The target is L-fucose mutarotase from Chloroflexota.

Target sequence: MRTYGLVINLNDDPKVISEYKKFHKSVWPKVKSDIIDSGITQMKIFIFEATLFMYLEASEDFDFSLLANASKETKEWNKLMSILQVPVSSVKPGEWWHQLEKVYDLKW

Starting minibinder: GKRKKIVKEFYNKLILYILRYFFERKEKGEDVDVAELMIEAFRQVFKEKGPSPDDTEALFEAFEEIKKRLMSAPSSLI

Modelled complex:
């Protein structure tokens, strides 16, 4: 099992933040199944102010490149998310969610 | 500065109209092209904006940023 932490910002507007939360109360079924089919076994998204944190658990053969095989529905979903989200300022060009360095694991 | 703040305000207005129109059509069971909603949102905000050339330029800049995002949407997670 692999674990990941990721970070991104939302546009810092209360209405935008509210709409993001509404989207995630009812994630499209095909988006959800695409995530599961890629080898992701847990996904939790947390928010503080306008900053989102994502925790993932994935199978040992998971790689983020597998997400490129997403269905048309997931690509449409990602287009909508992309206009709400703002990559953190320290990310490289072309990067979206930024992967965080794991600094502690209880199993260590 | 002031220009960047105005552009951000128009950007947020545009995306909120896009999302509202999207949900309204999805609730009716309709297929939706987000690019068409972008044009409808632009028309709405253009009617609502102030008369100054600076407002018009800022609205166009915000519209182009949304178009750029939609054309290069990442294959990233949710």
């Amino acid at each position: 099992m692999r674990t990941y932490g990721l970070v991104i910002n939302l546009n810092d507007d209360p209405k935008v933040i509210s709409e993001y939360k509404k989207f995630h109360k009812s994630v499209w079924p095909k988006v959800k199944s695409d995530i599961i089919d890629s080898g992701i076994t847990q996904m939790k998204i947390f928010i503080f102010e306008a900053t989102l944190f994502m925790y993932l658990e994935a199978s040992e053969d998971f790689d983020f490149s597998l997400l490129a095989n997403a269905s048309k529905e997931t690509k449409e979903w990602n287009k909508l998310m992309s206009i709400l989200q703002v990559p953190v300022s320290s990310v490289k060009p072309g990067e979206w969610w930024h992967q965080l360095e794991k600094v502690y694991d209880l199993k260590w | 500065g002031k220009r960047k703040k105005i552009v951000k305000e128009f950007y947020n207005k545009l995306i909120l109209y896009i999302l509202r129109y999207f949900f309204e059509r999805k609730e009716k069971g309709e297929d939706v092209d987000v690019a068409e909603l972008m044009i409808e949102a632009f028309r709405q905000v253009f009617k609502e904006k102030g008369p100054s050339p600076d407002d018009t330029e800022a609205l166009f800049e915000a519209f182009e940023e949304i178009k750029k995002r939609l054309m290069s949407a990442p294959s990233s997670l949710i």

All structures and binding changes described here are computational predictions, not experimental observations.

The first candidate made L19->Q + I78->D in the starting binder, the initial baseline. L19 had packed against target E19, F23 and L84, and the terminal I78 against target H24, V27, I35, M43 and W77. Predicted binding was greatly reduced, and the baseline stayed. No reliable pose emerged, probably because polar groups suited these largely hydrophobic sites poorly.

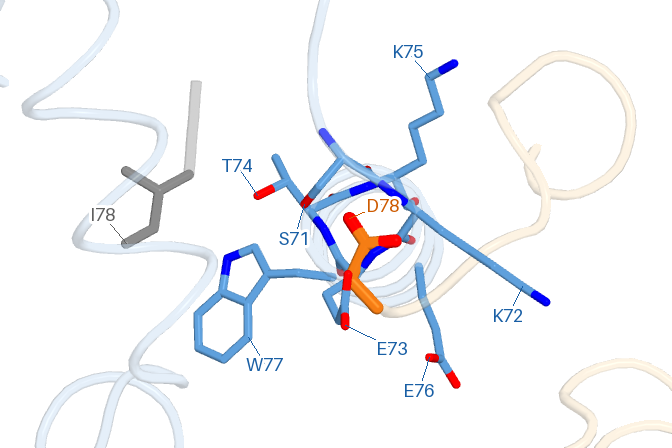
I78->D overlaid on the earlier pose near target S71 to W77, with the old side chain gray, the new one orange and target residues blue. In every panel, a dashed line is a polar contact in that particular model; the discussion ignores those that don't recur across predictions.

Next came F23->R + I66->L + L77->Q. Binder F23 had rested on target F23, I66 had grazed target I83, and L77 had packed against target M54, F64 and L67. Predicted affinity rose, and this became the baseline. R23 formed a salt bridge with target E19, despite the nearby positive K22. L66 packed on target I83, and Q77 lay against target N78 and W96. Any of the three mutations could have contributed.

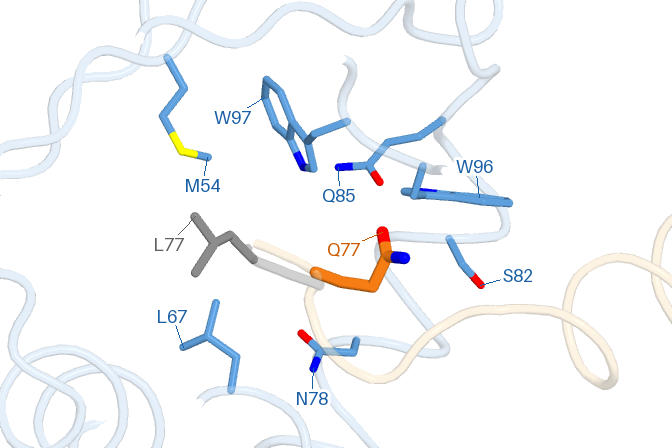
L77->Q among target M54, L67, N78 and W96.

L66->E + S76->E replaced binder residues that touched target I83 and L67, respectively. The modelled interaction got much weaker, and the pair was discarded. The complex could not be placed with confidence; a plausible cause was the cost of holding carboxylates against nonpolar side chains.

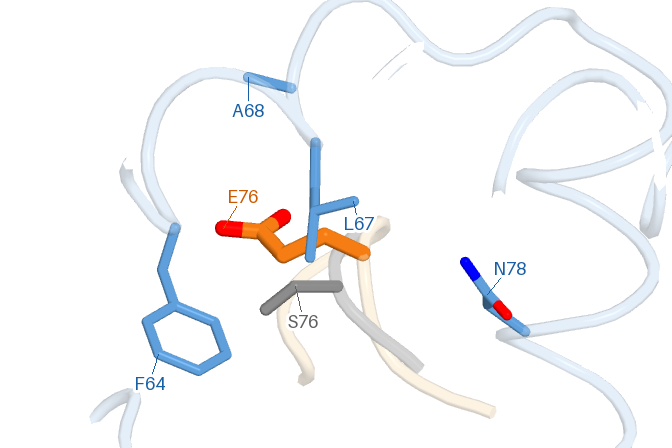
S76->E near target F64, L67, A68 and N78.

I78->L was tested alone, where the isoleucine now packed on target I35, M43 and M54. Predicted binding was essentially unchanged, so I78 stayed. Leucine kept those partners and also reached target I45 and W77, suggesting that the pocket accepted either shape of hydrophobic side chain.

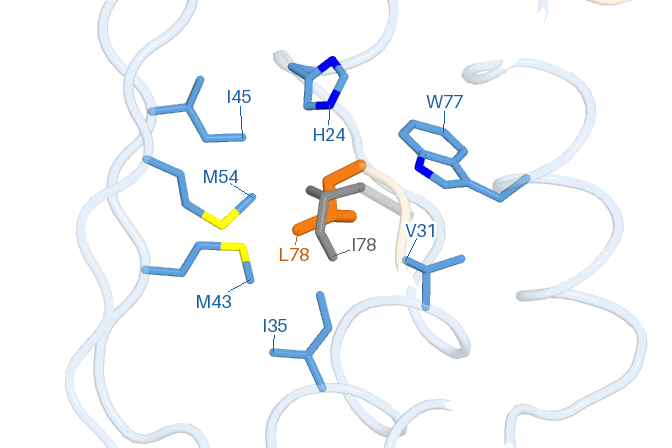
I78->L among target I35, M43, I45, M54 and W77.

The following candidate carried I15->L + R69->K. I15 had packed on target V16, I83 and L84, while R69 had hydrogen-bonded to the backbone of target I83 and Q85. It was predicted to bind better and became the baseline. L15 added target N11 to its partners, and K69 kept the Q85 bond while packing on target I83 and W96. Closer packing at either site may have helped.

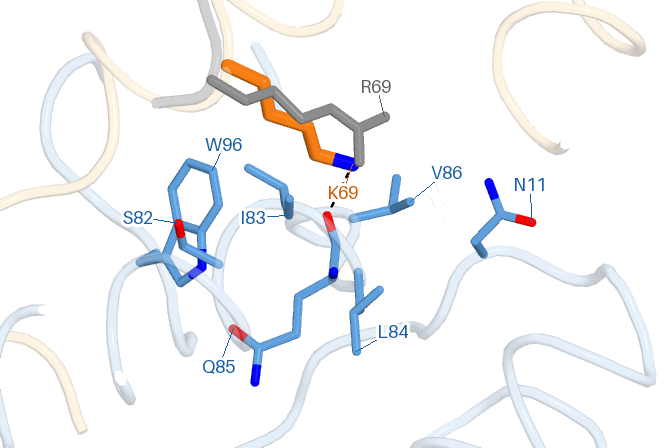
R69->K beside target I83, Q85 and W96.

L15->M + K69->E changed the same positions, removing the leucine on the target's V16, I83 and L84 patch and the lysine bonded to target Q85. Predicted affinity fell sharply, and neither mutation was kept. There was no trustworthy pose to inspect. Glutamate cannot donate a hydrogen bond to a backbone carbonyl as lysine can, though the flexible methionine may also have mattered.

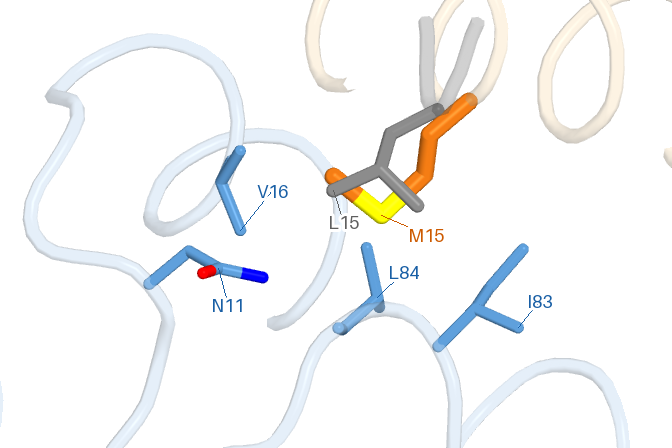
L15->M beside target N11, V16, I83 and L84.

In N12->E + L66->V, the asparagine had hydrogen-bonded to target N11 and D13, and the leucine had packed on target I83. The pair was predicted to be harmless but no real gain, leaving the baseline in place. E12 sat near the like charges of target D12 and D13, and V66 made no consistent contact. These apparent drawbacks did not explain the neutral result.

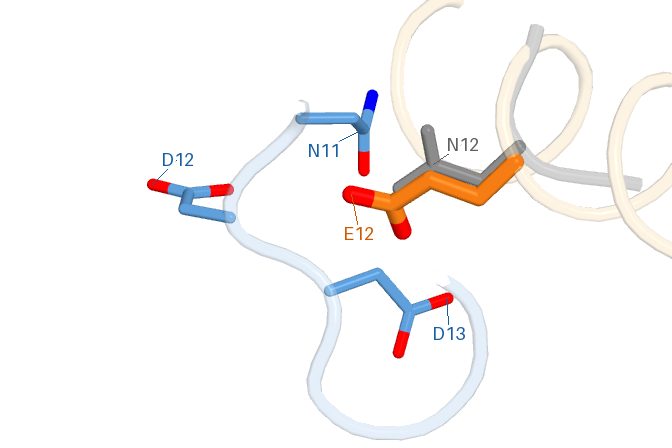
N12->E near target N11, D12 and D13.

L16->E altered a leucine on the binder's first helix that lay against target K15. Predicted binding was reduced, so L16 stayed. Glutamate formed a salt bridge with K15 but also approached target D13, and binder N12 lost its hydrogen bond to that aspartate. Repulsion and the loss of nonpolar surface probably outweighed the new ion pair.

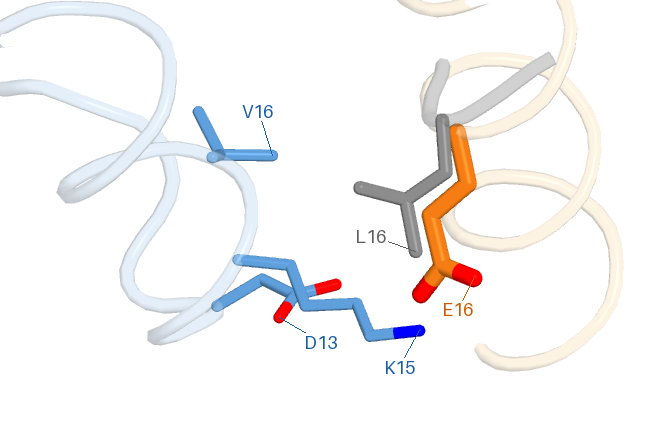
L16->E near target D13, K15 and V16.

N12->A trimmed away the side chain that hydrogen-bonded to target N11 and D13. The modelled interaction got stronger, and A12 joined the baseline. Alanine simply packed on D13, so the contacts offered little explanation. Its strong preference for helices may have counted for more than hydrogen bonds that water could also supply.

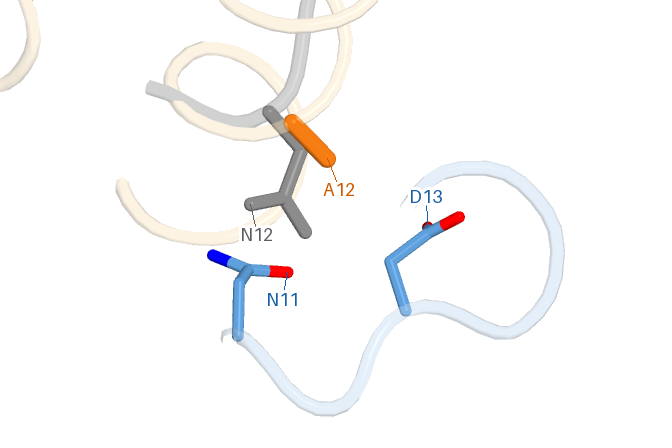
N12->A beside target N11 and D13.

L16->D + K69->R came next. L16 had packed on target K15 and V16, and K69 on target I83 and W96, with a hydrogen bond to the Q85 backbone. This candidate was predicted to bind far worse and was dropped. D16 paired with target K15 but left V16, R69 no longer packed on I83, and binder K8 lost its salt bridge to target D12. Since arginine had served in earlier baselines and glutamate at 16 had been unfavorable, the aspartate was the likelier cause.

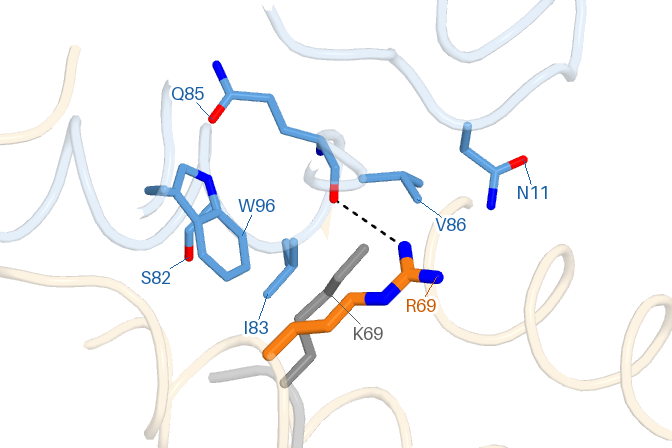
K69->R near target I83, Q85 and W96.

Another candidate combined L16->Y + D33->N + L70->D. L16 had covered target K15 and V16, D33 had sat near the like-charged target E76, and L70 had packed on target K79 and I83. Predicted affinity fell steeply, and the baseline held. Y16 touched target E19 instead, while N33 and D70 only brushed the target. Losing both leucines' packing probably overwhelmed any relief from charge repulsion.

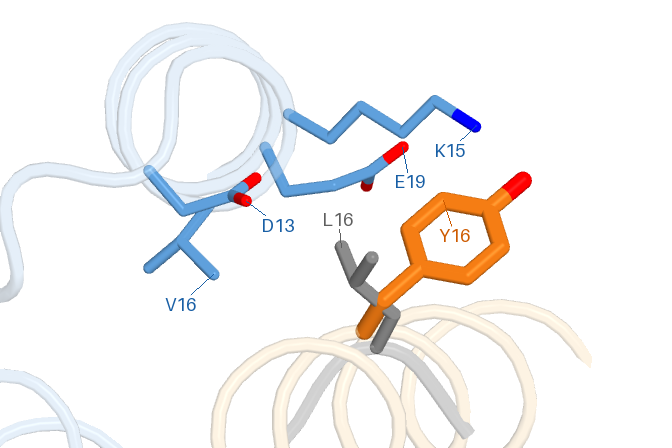
L16->Y near target D13, K15, V16 and E19.

With K8->R + L15->I, the residues replaced were a lysine salt-bridged to target D12 and a leucine packed on target N11, V16, I83 and L84. The pair was predicted to be very harmful and was not retained. R8 found no stable partner, I15 missed I83, and binder F22 and V34 lost contact with target W77 and L80, respectively. Even these conservative substitutions seemed to loosen the fit.

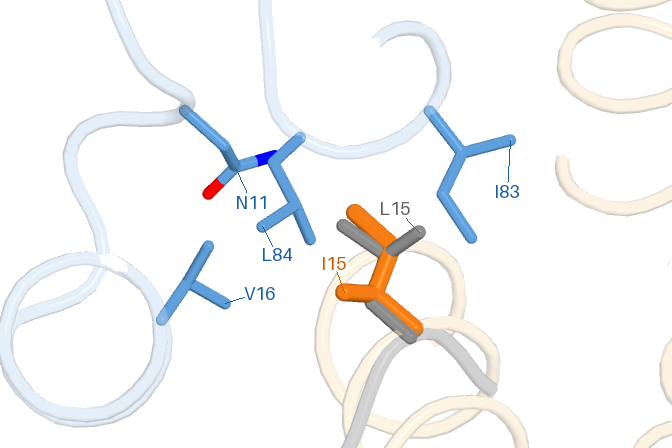
L15->I beside target N11, V16, I83 and L84.

L16->M + L70->P exchanged the leucine on target K15 and V16 and the one on target K79 and I83. The modelled interaction got far weaker, so both leucines remained. M16 kept its partners and added target E19. P70 instead met target S82 and W96, while binder K69 and A73 came away from W96. Proline, which disrupts helices, may have distorted the end of the third helix.

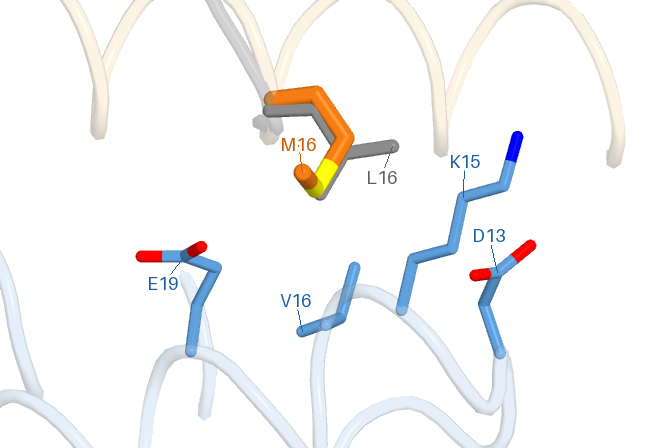
L16->M near target K15, V16 and E19.

K26->Y + V32->N + S72->V involved more peripheral positions. K26 had packed on target W28, V32 had grazed target K72 and E76, and S72 had skimmed target W96. Predicted binding was severely reduced, and the candidate was set aside. It gave no dependable pose, and the modest original contacts did not explain so large a loss.

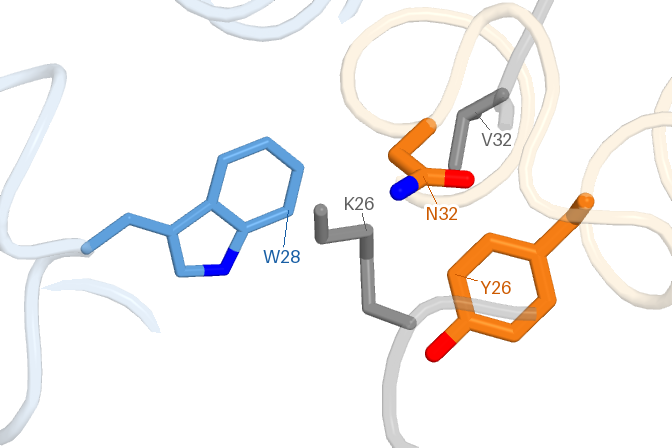
K26->Y + V32->N overlaid on the earlier pose, with target W28.

Q77->S shortened a tail residue that packed on target W96 and hydrogen-bonded through its backbone to target N78. Predicted affinity hardly moved, and Q77 stayed. Serine preserved both interactions, which suggested that a long side chain was unnecessary here.

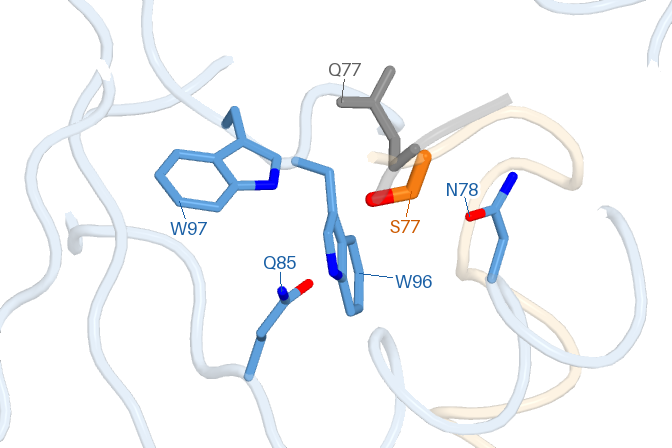
Q77->S near target N78, Q85, W96 and W97.

Then came L15->V + L66->H + I78->V. L15 had packed on target N11, V16, I83 and L84, L66 on target I83, and I78 on target M43 and M54. The combination was predicted to bind much worse and was rejected. No convincing pose was found. Two shorter side chains and a more polar one probably left the hydrophobic surfaces poorly covered.

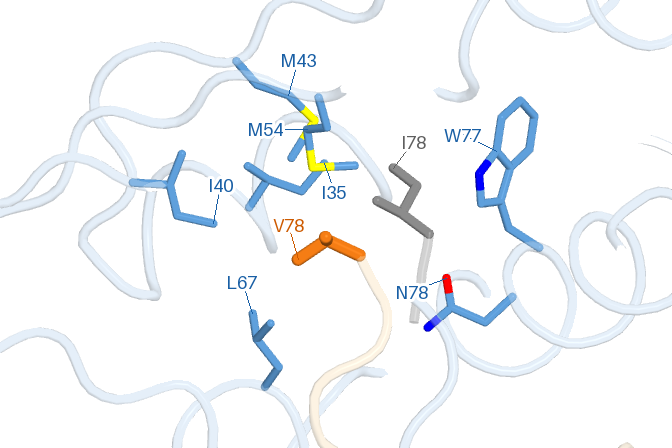
I78->V among target I35, M43, M54 and L67.

F22->I + I78->E replaced a phenylalanine nestled among target F23, W28, E76, W77 and L80, along with the isoleucine on target M43 and M54. Predicted affinity dropped heavily, leaving the baseline as it was. The pose shifted: I22 retained only W28 and L80, and E78 left the methionines, just brushing target N78, W96 and W97. Both hydrophobic anchors appeared compromised, though their effects could not be separated.

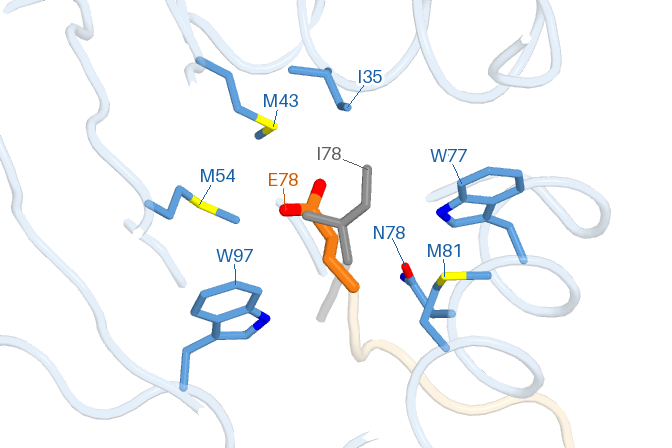
I78->E with target M43, M54, N78 and W97.

In Y11->F + L70->F, the tyrosine had made only slight contact with target N11 and I83, and the leucine had packed on target K79 and I83. Predicted binding was improved, making this the baseline. Each phenylalanine kept its predecessor's partners, so the contacts did not reveal why. A broader nonpolar face at 70 or removal of the hydroxyl at 11 might have helped.

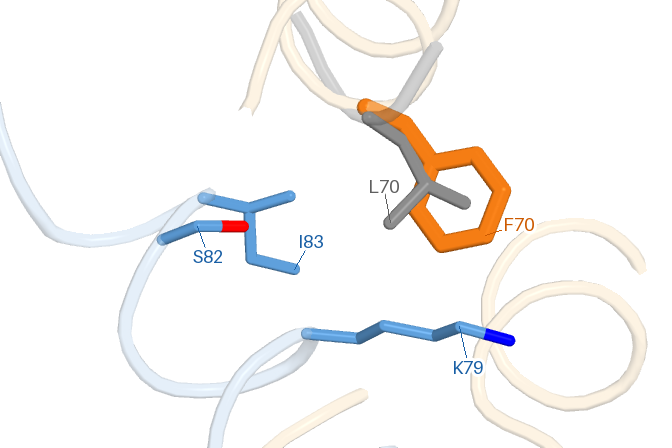
L70->F beside target K79, S82 and I83.

A12->V + L66->N changed the alanine against target D13 and the leucine against target I83. These mutations were predicted to be strongly harmful together and were not kept. The pose was too uncertain to interpret, but valine is less suited to a helix than alanine, and asparagine is a poor partner for isoleucine.

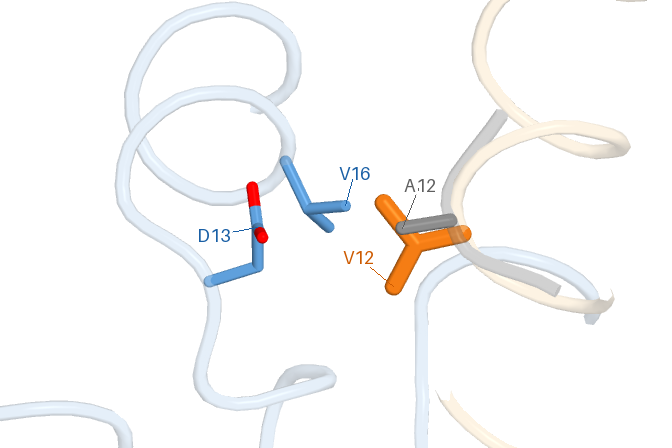
A12->V near target D13 and V16.

The best design overall carried Y11->F + N12->A + I15->L + F23->R + I66->L + R69->K + L70->F + L77->Q. It had a confidently modelled interface and was predicted to bind far better than the starting binder.

Final sequence: GKRKKIVKEFFAKLLLYILRYFRERKEKGEDVDVAELMIEAFRQVFKEKGPSPDDTEALFEAFEELKKKFMSAPSSQI

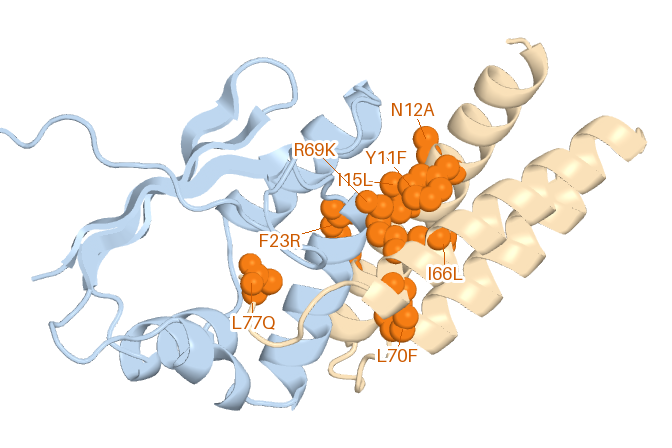
The final complex, with the target pale blue, the binder pale orange and side chains that differ from the start as orange spheres.

The predictions favored hydrophobic coverage of the target's V16, F23, W28, L80, I83 and L84. The binder's first helix supplied much of it through leucines at 15, 16 and 19 and phenylalanine at 22, while L66 and F70 on the third helix converged on target I83. In the tail, isoleucine or leucine at binder position 78 suited the pocket around target M43 and M54, and 77 accepted glutamine or serine.

Around these anchors, the favored design had alanine at 12 and positive side chains with specific partners: K8 with target D12, R23 with target E19, and K69 with the target's Q85 backbone. Many of these preferences rest on mutations made together and remain tentative. The predictions argued most directly against an acidic residue at binder position 16, even with a salt bridge on offer. They also suggested avoiding polar or charged replacements at 19, 66, 70 and 78, smaller side chains at 15 and 22, glutamate at 69 and 76, and proline at 70.